An arginine-rich surface asks two things of a binder: charged groups need polar partners that can compete with water, while the hydrocarbon between them needs a close nonpolar fit. The helical site on the PadR N-terminal domain-containing protein, a transcription regulator from unclassified Candidatus Omnitrophota, posed this problem for a 64-residue minibinder. All structures and outcomes described here were computed, and none was checked by experiment.

Target sequence: MIEHELLFLGLLKNGPKHGYEIKRLIEEELFPFVGLKIKSIYYPLKTMEKLGLVKKDVGREGKWPEKYVYSLTSKGEKIFDHLITESFLSIERPYFNIDLSLYFLEYVDKPIAKRQLRGRILFLRRIRRELQSLKKTMKTPRRHLEVIVDHDLDLVEAEIRSIGRLMEALS

Starting binder sequence: GLKEYFKDAVRAIAQVDDQDEVEDRIFDAADAYLKIHEGPGNFTSADVAQLMGIILEFVEEEQQ

Co-folded model of the target and the binder:
């Protein structure tokens, strides 16, 4: 997937990394901002190695299953430059799963719909507080990371607001 | 059922004035229940949100 290629090639831009370092970066540093979960790093890395985008080498201390070091090839660097440039224009008409549910709302008993929507709002408010906390506790005052958090907050707040208006109409 | 299971938590939550604390306690109750009965990693955000909605209804019933 293009998303996986951009992610892994980007993580390797500043130098070679062990698989465990890549996994840690995704889980601990990227996820709080992007919310992207990866079940396995090895299938994407194997695919990119097959495509000539990534090189796999044996590390000097290869005593553990995580002995391999991954680095960009020249082809991988060129593909990353292309992917990152094009990614700013990767735009489609958005699809939101909640909209499909609301399209068929007439088939749902009102008390059940209200309960489900209230649970969703509670969960969204928790996500909002987590993002607000991230913004307050960021140790690196990098402007582009603040933009990501603000973008996430705008989207979460918009959904809370829209669903809130719907629940008032259901009362 | 679920109403009896959460009875003590619901009573405690119903006495809390701070909305953020109410929401956190509802989340914690839902998350704990799912970890015990489904196991860690065997439930989704949707499962948590659903149970949070149910627990909120119990809290509101407790408050009148």
């Amino acid at each position: 997937m293009i998303e996986h290629e951009l992610l892994f090639l980007g993580l390797l831009k500043n130098g070679p990394k062990h698989g465990y370092e890549i996994k840690r970066l995704i889980e601990e540093e990227l996820f709080p901002f992007v919310g992207l979960k990866i079940k396995s790093i090895y299938y994407p890395l194997k695919t990119m190695e097959k495509l000539g985008l990534v090189k796999k080498d044996v590390g000097r201390e290869g005593k553990w299953p995580e002995k391999y070091v991954y680095s960009l090839t020249s082809k991988g660097e060129k593909i990353f430059d292309h992917l990152i440039t094009e990614s700013f224009l990767s735009i489609e008409r958005p699809y939101f799963n909640i909209d499909l549910s609301l399209y068929f709302l007439e088939y749902v008993d009102k008390p059940i719909a209200k309960r489900q929507l209230r649970g969703r709002i509670l969960f969204l408010r928790r996500i909002r507080r987590e993002l607000q906390s991230l913004k307050k506790t960021m140790k690196t005052p990098r402007r582009h990371l603040e933009v990501i958090v603000d973008h996430d907050l705008d989207l979460v707040e918009a959904e809370i607001r829209s669903i809130g208006r719907l629940m008032e109409a259901l009362s | 059922g679920l109403k009896e299971y959460f009875k003590d938590a619901v009573r405690a939550i119903a006495q809390v004035d701070d909305q953020d604390e109410v929401e956190d306690r509802i989340f914690d109750a839902a998350d704990a229940y799912l970890k015990i009965h489904e196991g860690p990693g065997n439930f989704t955000s949707a499962d948590v949100a659903q149970l949070m909605g149910i627990i909120l209804e119990f809290v509101e019933e407790e408050q009148q």

The binder's second helix faced the target's Arg125, Arg126 and Arg129, and its third ran past Arg115, Arg118, Leu122 and Phe123. Each candidate was made from the incumbent, the best design so far, and compared with it.

## Candidate 1

Together, D20Q and G53D were predicted to destabilize the complex severely. The binder's Asp20 had formed a salt bridge with the target's Arg129, while Gly53 had grazed Arg115 and Gly119. Losing a charge pair or crowding a carboxylate against the target helix could have been responsible, but no reliable binding arrangement emerged to distinguish them.

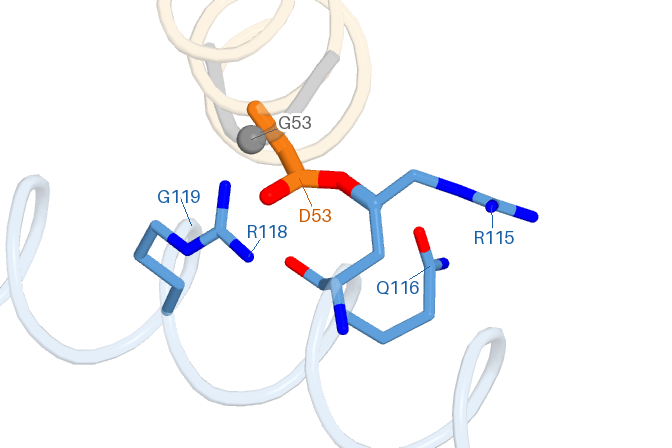
G53D near the target's Arg115, Gln116, Arg118 and Gly119, with the old side chain gray, the new orange and target residues blue. In every panel, a dashed line is a polar contact in that particular model; the text follows the consensus of the predictions, so the two can differ.

## Candidate 2

Q50E left predicted stability essentially unchanged. Glutamate lay more closely against the target's Gln116 than glutamine had, but its charge found no salt-bridge partner. The starting design remained the incumbent.

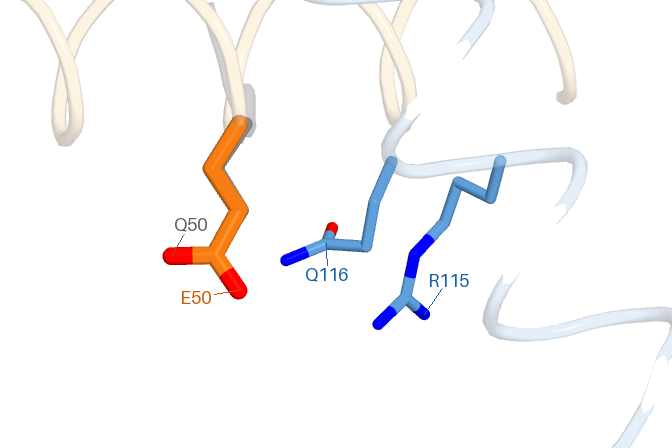
Q50E with the target's Arg115 and Gln116.

## Candidate 3

The combination of D20F, F27Y and I54V was predicted to be roughly neutral and was not kept. Phe20 still rested on the target's Arg129, without the salt bridge. Tyr27 added Phe123 to its predecessor's Arg126 contact, and Val54 stayed against Arg115. Gains and losses may have cancelled, but the Asp20 charge was evidently dispensable in this setting.

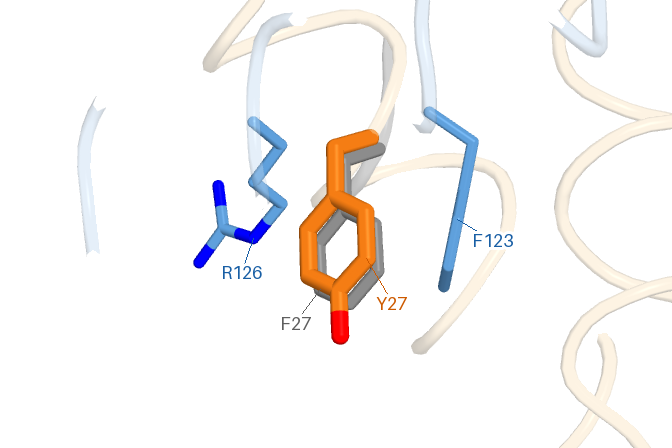
F27Y beside the target's Phe123 and Arg126.

## Candidate 4

With E38L, predicted stability hardly moved, and the incumbent stayed. Neither side chain at this second-helix position made lasting contact with the target.

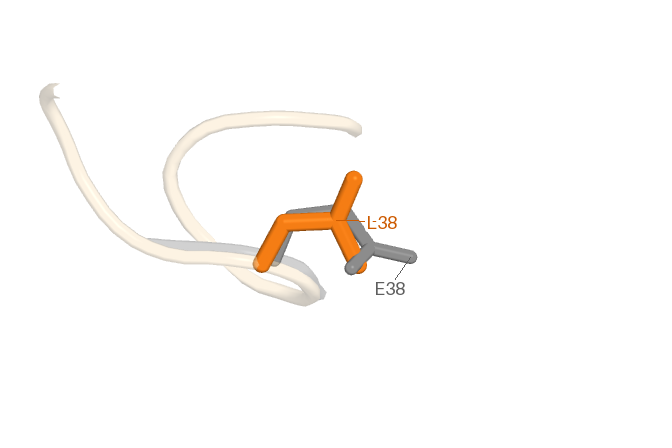
E38L, with no target residue close enough to draw.

## Candidate 5

D24S with L56M was predicted neither to stabilize nor to destabilize the complex, and was set aside. Serine gave up Asp24's salt bridges to the target's Arg126 and Arg129, while methionine preserved Leu56's contacts with Arg118 and Leu122. Exposed charge pairs often contribute little, which may explain this tolerance.

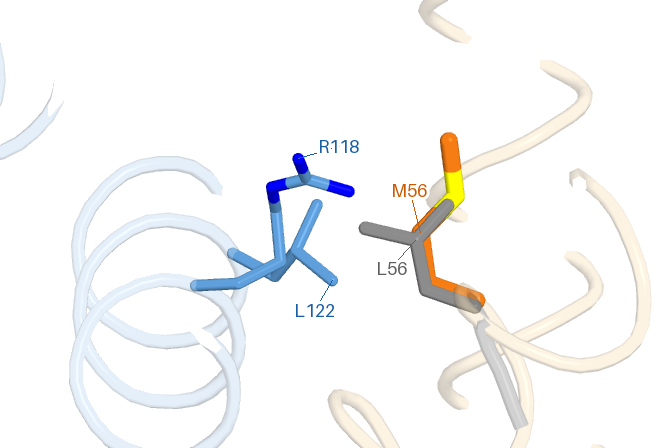
L56M with the target's Arg118 and Leu122.

## Candidate 6

S45P and G53V were jointly predicted to stabilize the complex, giving a new incumbent. Proline kept serine's contact with the target's Phe123, and valine settled against Arg115 and Arg118 where glycine had offered almost no surface. The binder's Asp28 also gained a salt bridge to Arg126, and Gln50 a hydrogen bond to Gln116. Added nonpolar contact and a stiffer backbone were both plausible contributors.

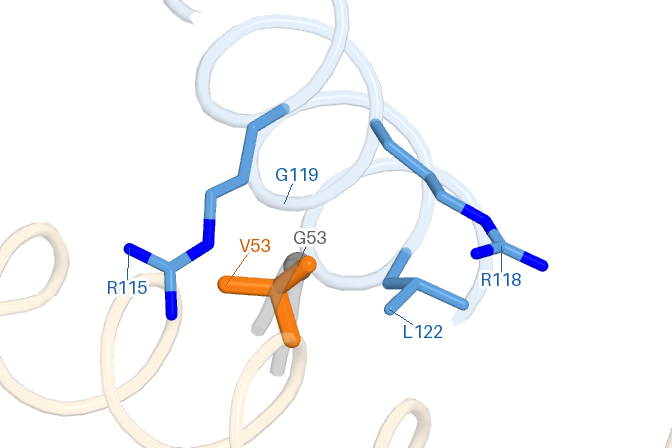
G53V among the target's Arg115, Arg118, Gly119 and Leu122.

## Candidate 7

A large predicted destabilization followed F27R and E57A. The binder's Phe27 had lain against the target's Phe123 and Arg126, and Glu57 had paired with Arg115. The candidate could not be placed with confidence. Adding a positive charge among arginines and removing an acid could each have been costly.

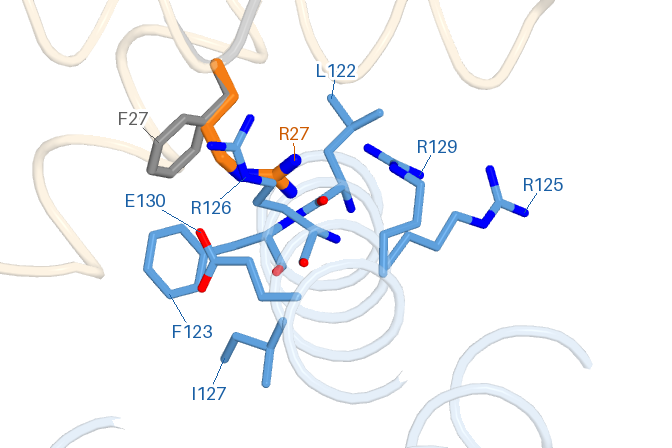
F27R laid onto the earlier design's pose, near the target's Phe123, Arg125, Arg126 and Arg129.

## Candidate 8

M52F alone was predicted to destabilize the complex greatly. Methionine had fitted against the target's Leu122 and Phe123, whereas phenylalanine yielded no dependable pose. The broad, rigid ring was probably too bulky for this space.

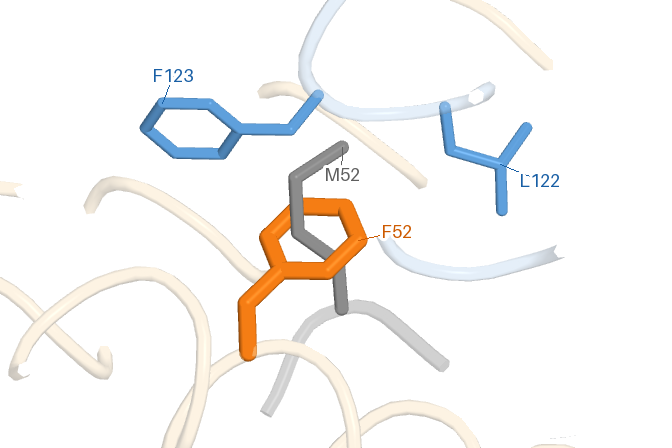
M52F beside the target's Leu122 and Phe123.

## Candidate 9

Combining D20A, E23Q and F27A was predicted to be strongly destabilizing. Ala20 lost hold of the target's Arg129. Gln23 still touched Leu122, but offered a hydrogen bond to Arg125 in place of salt bridges to Arg125 and Arg129. Ala27 retained Arg126 and lost Phe123. Other binder aspartates rearranged their salt bridges, apparently without compensating, and no single mutation could be blamed.

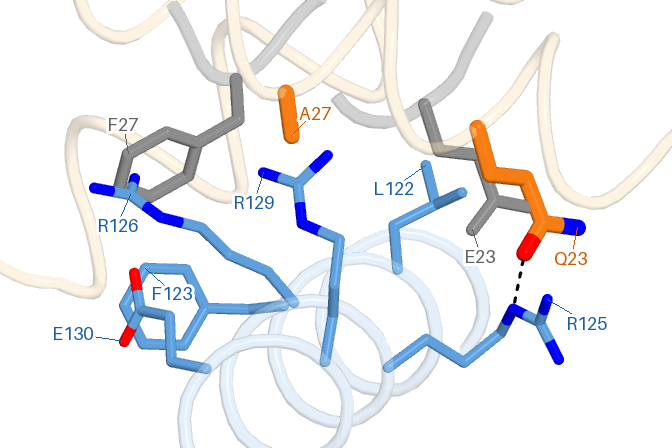
E23Q and F27A facing the target's Leu122, Phe123, Arg125, Arg126 and Arg129.

## Candidate 10

V22A, V48T and L56A together were predicted to stabilize the complex, and all three entered the incumbent. Position 22 stayed clear of the target, Thr48 kept valine's contact with Phe123, and Ala56 largely withdrew from Arg118 and Leu122. The binder's Ala49 now met the target's Gly119. Smaller side chains may have let the helix seat more closely, although the contacts did not establish the cause.

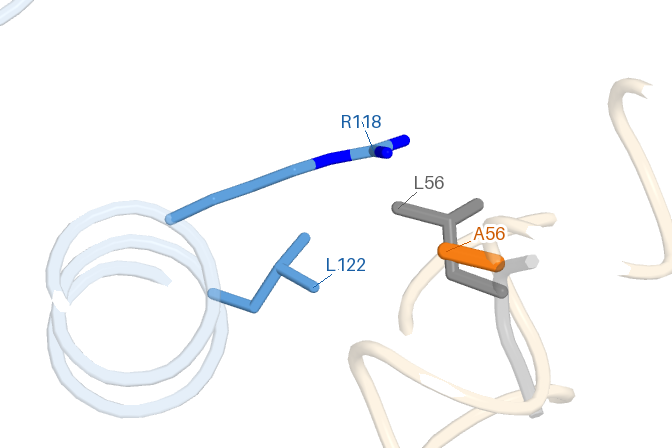
L56A with the target's Arg118 and Leu122.

## Candidate 11

Predicted stability fell steeply with E23D and A49L, and the binding geometry became uncertain. The binder's Glu23 had touched the target's Leu122 while bridging Arg125 and Arg129; aspartate had the same charge but less reach. Leucine, meanwhile, may have overfilled the space Ala49 occupied against Gly119 and Phe123.

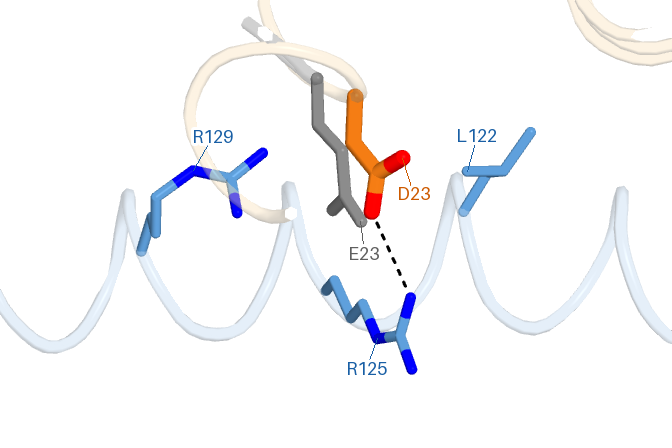
E23D near the target's Leu122, Arg125 and Arg129.

## Candidate 12

The reversions P45S and V53G were predicted to destabilize the complex. Serine still touched the target's Phe123, but glycine only brushed Arg115, where valine had rested. The binder's Asp28, Ala49 and Gln50 also lost contacts with Arg126, Gly119 and Gln116, respectively. This supported keeping proline and valine without separating their contributions.

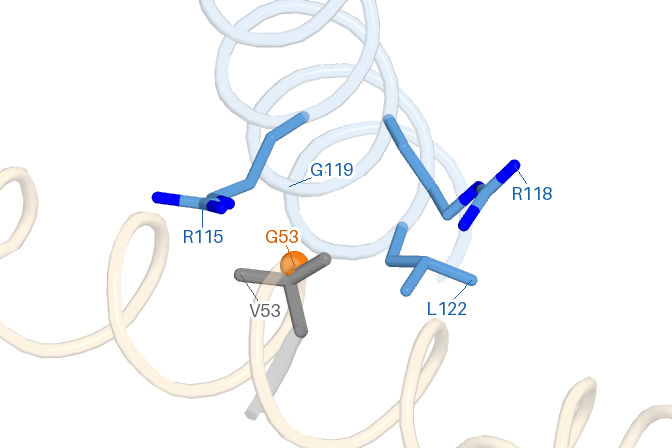
V53G among the target's Arg115, Arg118, Gly119 and Leu122.

## Candidate 13

By itself, E23P was predicted to destabilize the complex sharply. Proline held none of glutamate's contacts with the target's Leu122, Arg125 and Arg129. The binder's Asp20 switched from Arg129 to Arg125, and Phe27 lost Phe123. Because proline also disrupts helices, the loss could not be attributed to charge alone.

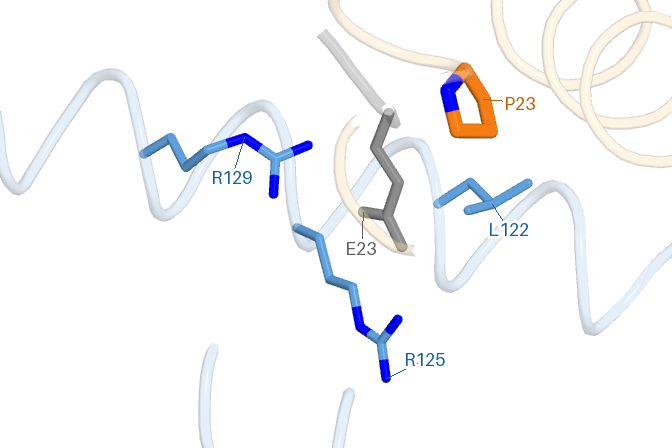
E23P with the target's Leu122, Arg125 and Arg129.

## Candidate 14

T48Y made no appreciable difference to predicted stability, so threonine stayed. Both side chains contacted the target's Phe123, suggesting room for varied sizes here. Elsewhere, the binder's Val53 gained contact with Gly119, while Asp28 lost its bridge to Arg126.

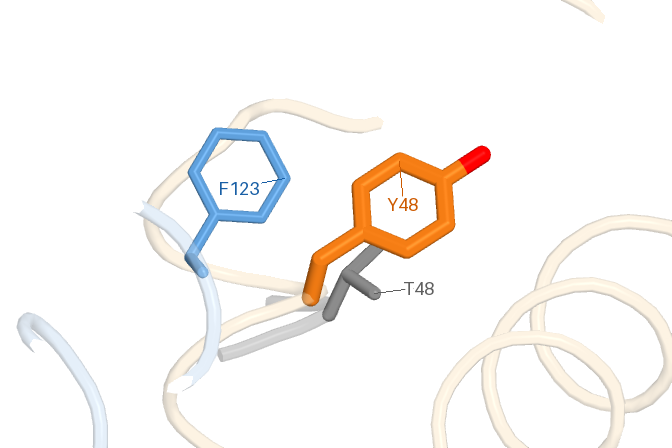
T48Y beside the target's Phe123.

## Candidate 15

M52L was predicted to stabilize the complex and joined the incumbent. Methionine had by then been contacting only the target's Leu122; leucine engaged Phe123 as well. Its compact, branched shape probably suited a space that had not accommodated phenylalanine.

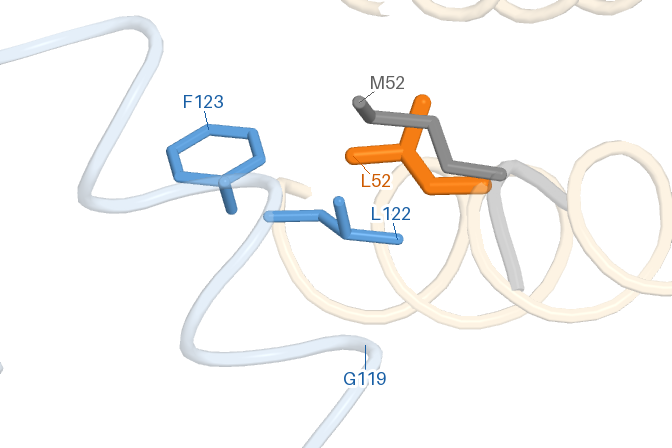
M52L with the target's Gly119, Leu122 and Phe123.

## Candidate 16

The pair P45W and E60Q was predicted to destabilize the complex heavily. Tryptophan kept proline's contact with the target's Phe123 and reached its Phe31, but Gln60 lacked glutamate's salt bridge to Arg118, and the binder's Ala49 left Gly119. The bulky ring may have displaced the helix, or the lost charge may have mattered.

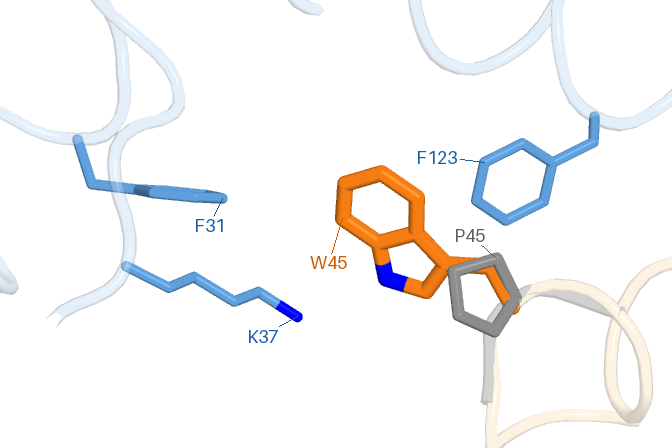
P45W near the target's Phe31, Lys37 and Phe123.

## What the target asked of a binder

Candidate 15 was the best overall, carrying V22A, S45P, V48T, M52L, G53V and L56A. Its complex was predicted to be far more stable than the starting one, with a confidently modelled interface.

Final binder sequence: GLKEYFKDAVRAIAQVDDQDEAEDRIFDAADAYLKIHEGPGNFTPADTAQLLVIIAEFVEEEQQ

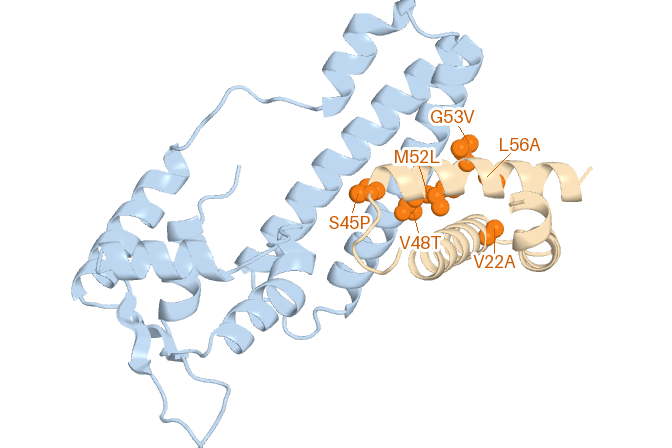
The final complex, with the target pale blue, the binder pale orange and side chains differing from the start as orange spheres.

The predictions favored a closely fitted nonpolar center on the target's Leu122 and Phe123. The clearest preference was for leucine at binder position 52, supported by an aromatic ring at 27, a small Ala49 opposite Gly119, and the pairing of Pro45 with Val53. Position 48 tolerated varied side chains, and 56 needed no bulk.

Around that center, the predictions favored acids facing arginines. Every candidate replacing the binder's Glu23, which bridged Arg125 and Arg129, fared far worse. Glu57 and Glu60, paired with Arg115 and Arg118, appeared worth retaining, although neither was changed alone. Asp20 and Asp24 seemed more negotiable.

The models argued most directly against phenylalanine at binder position 52 and proline at 23. More tentatively, since these came with other mutations, they disfavored bulk at 45 or 49, arginine or alanine at 27, and aspartate at 53.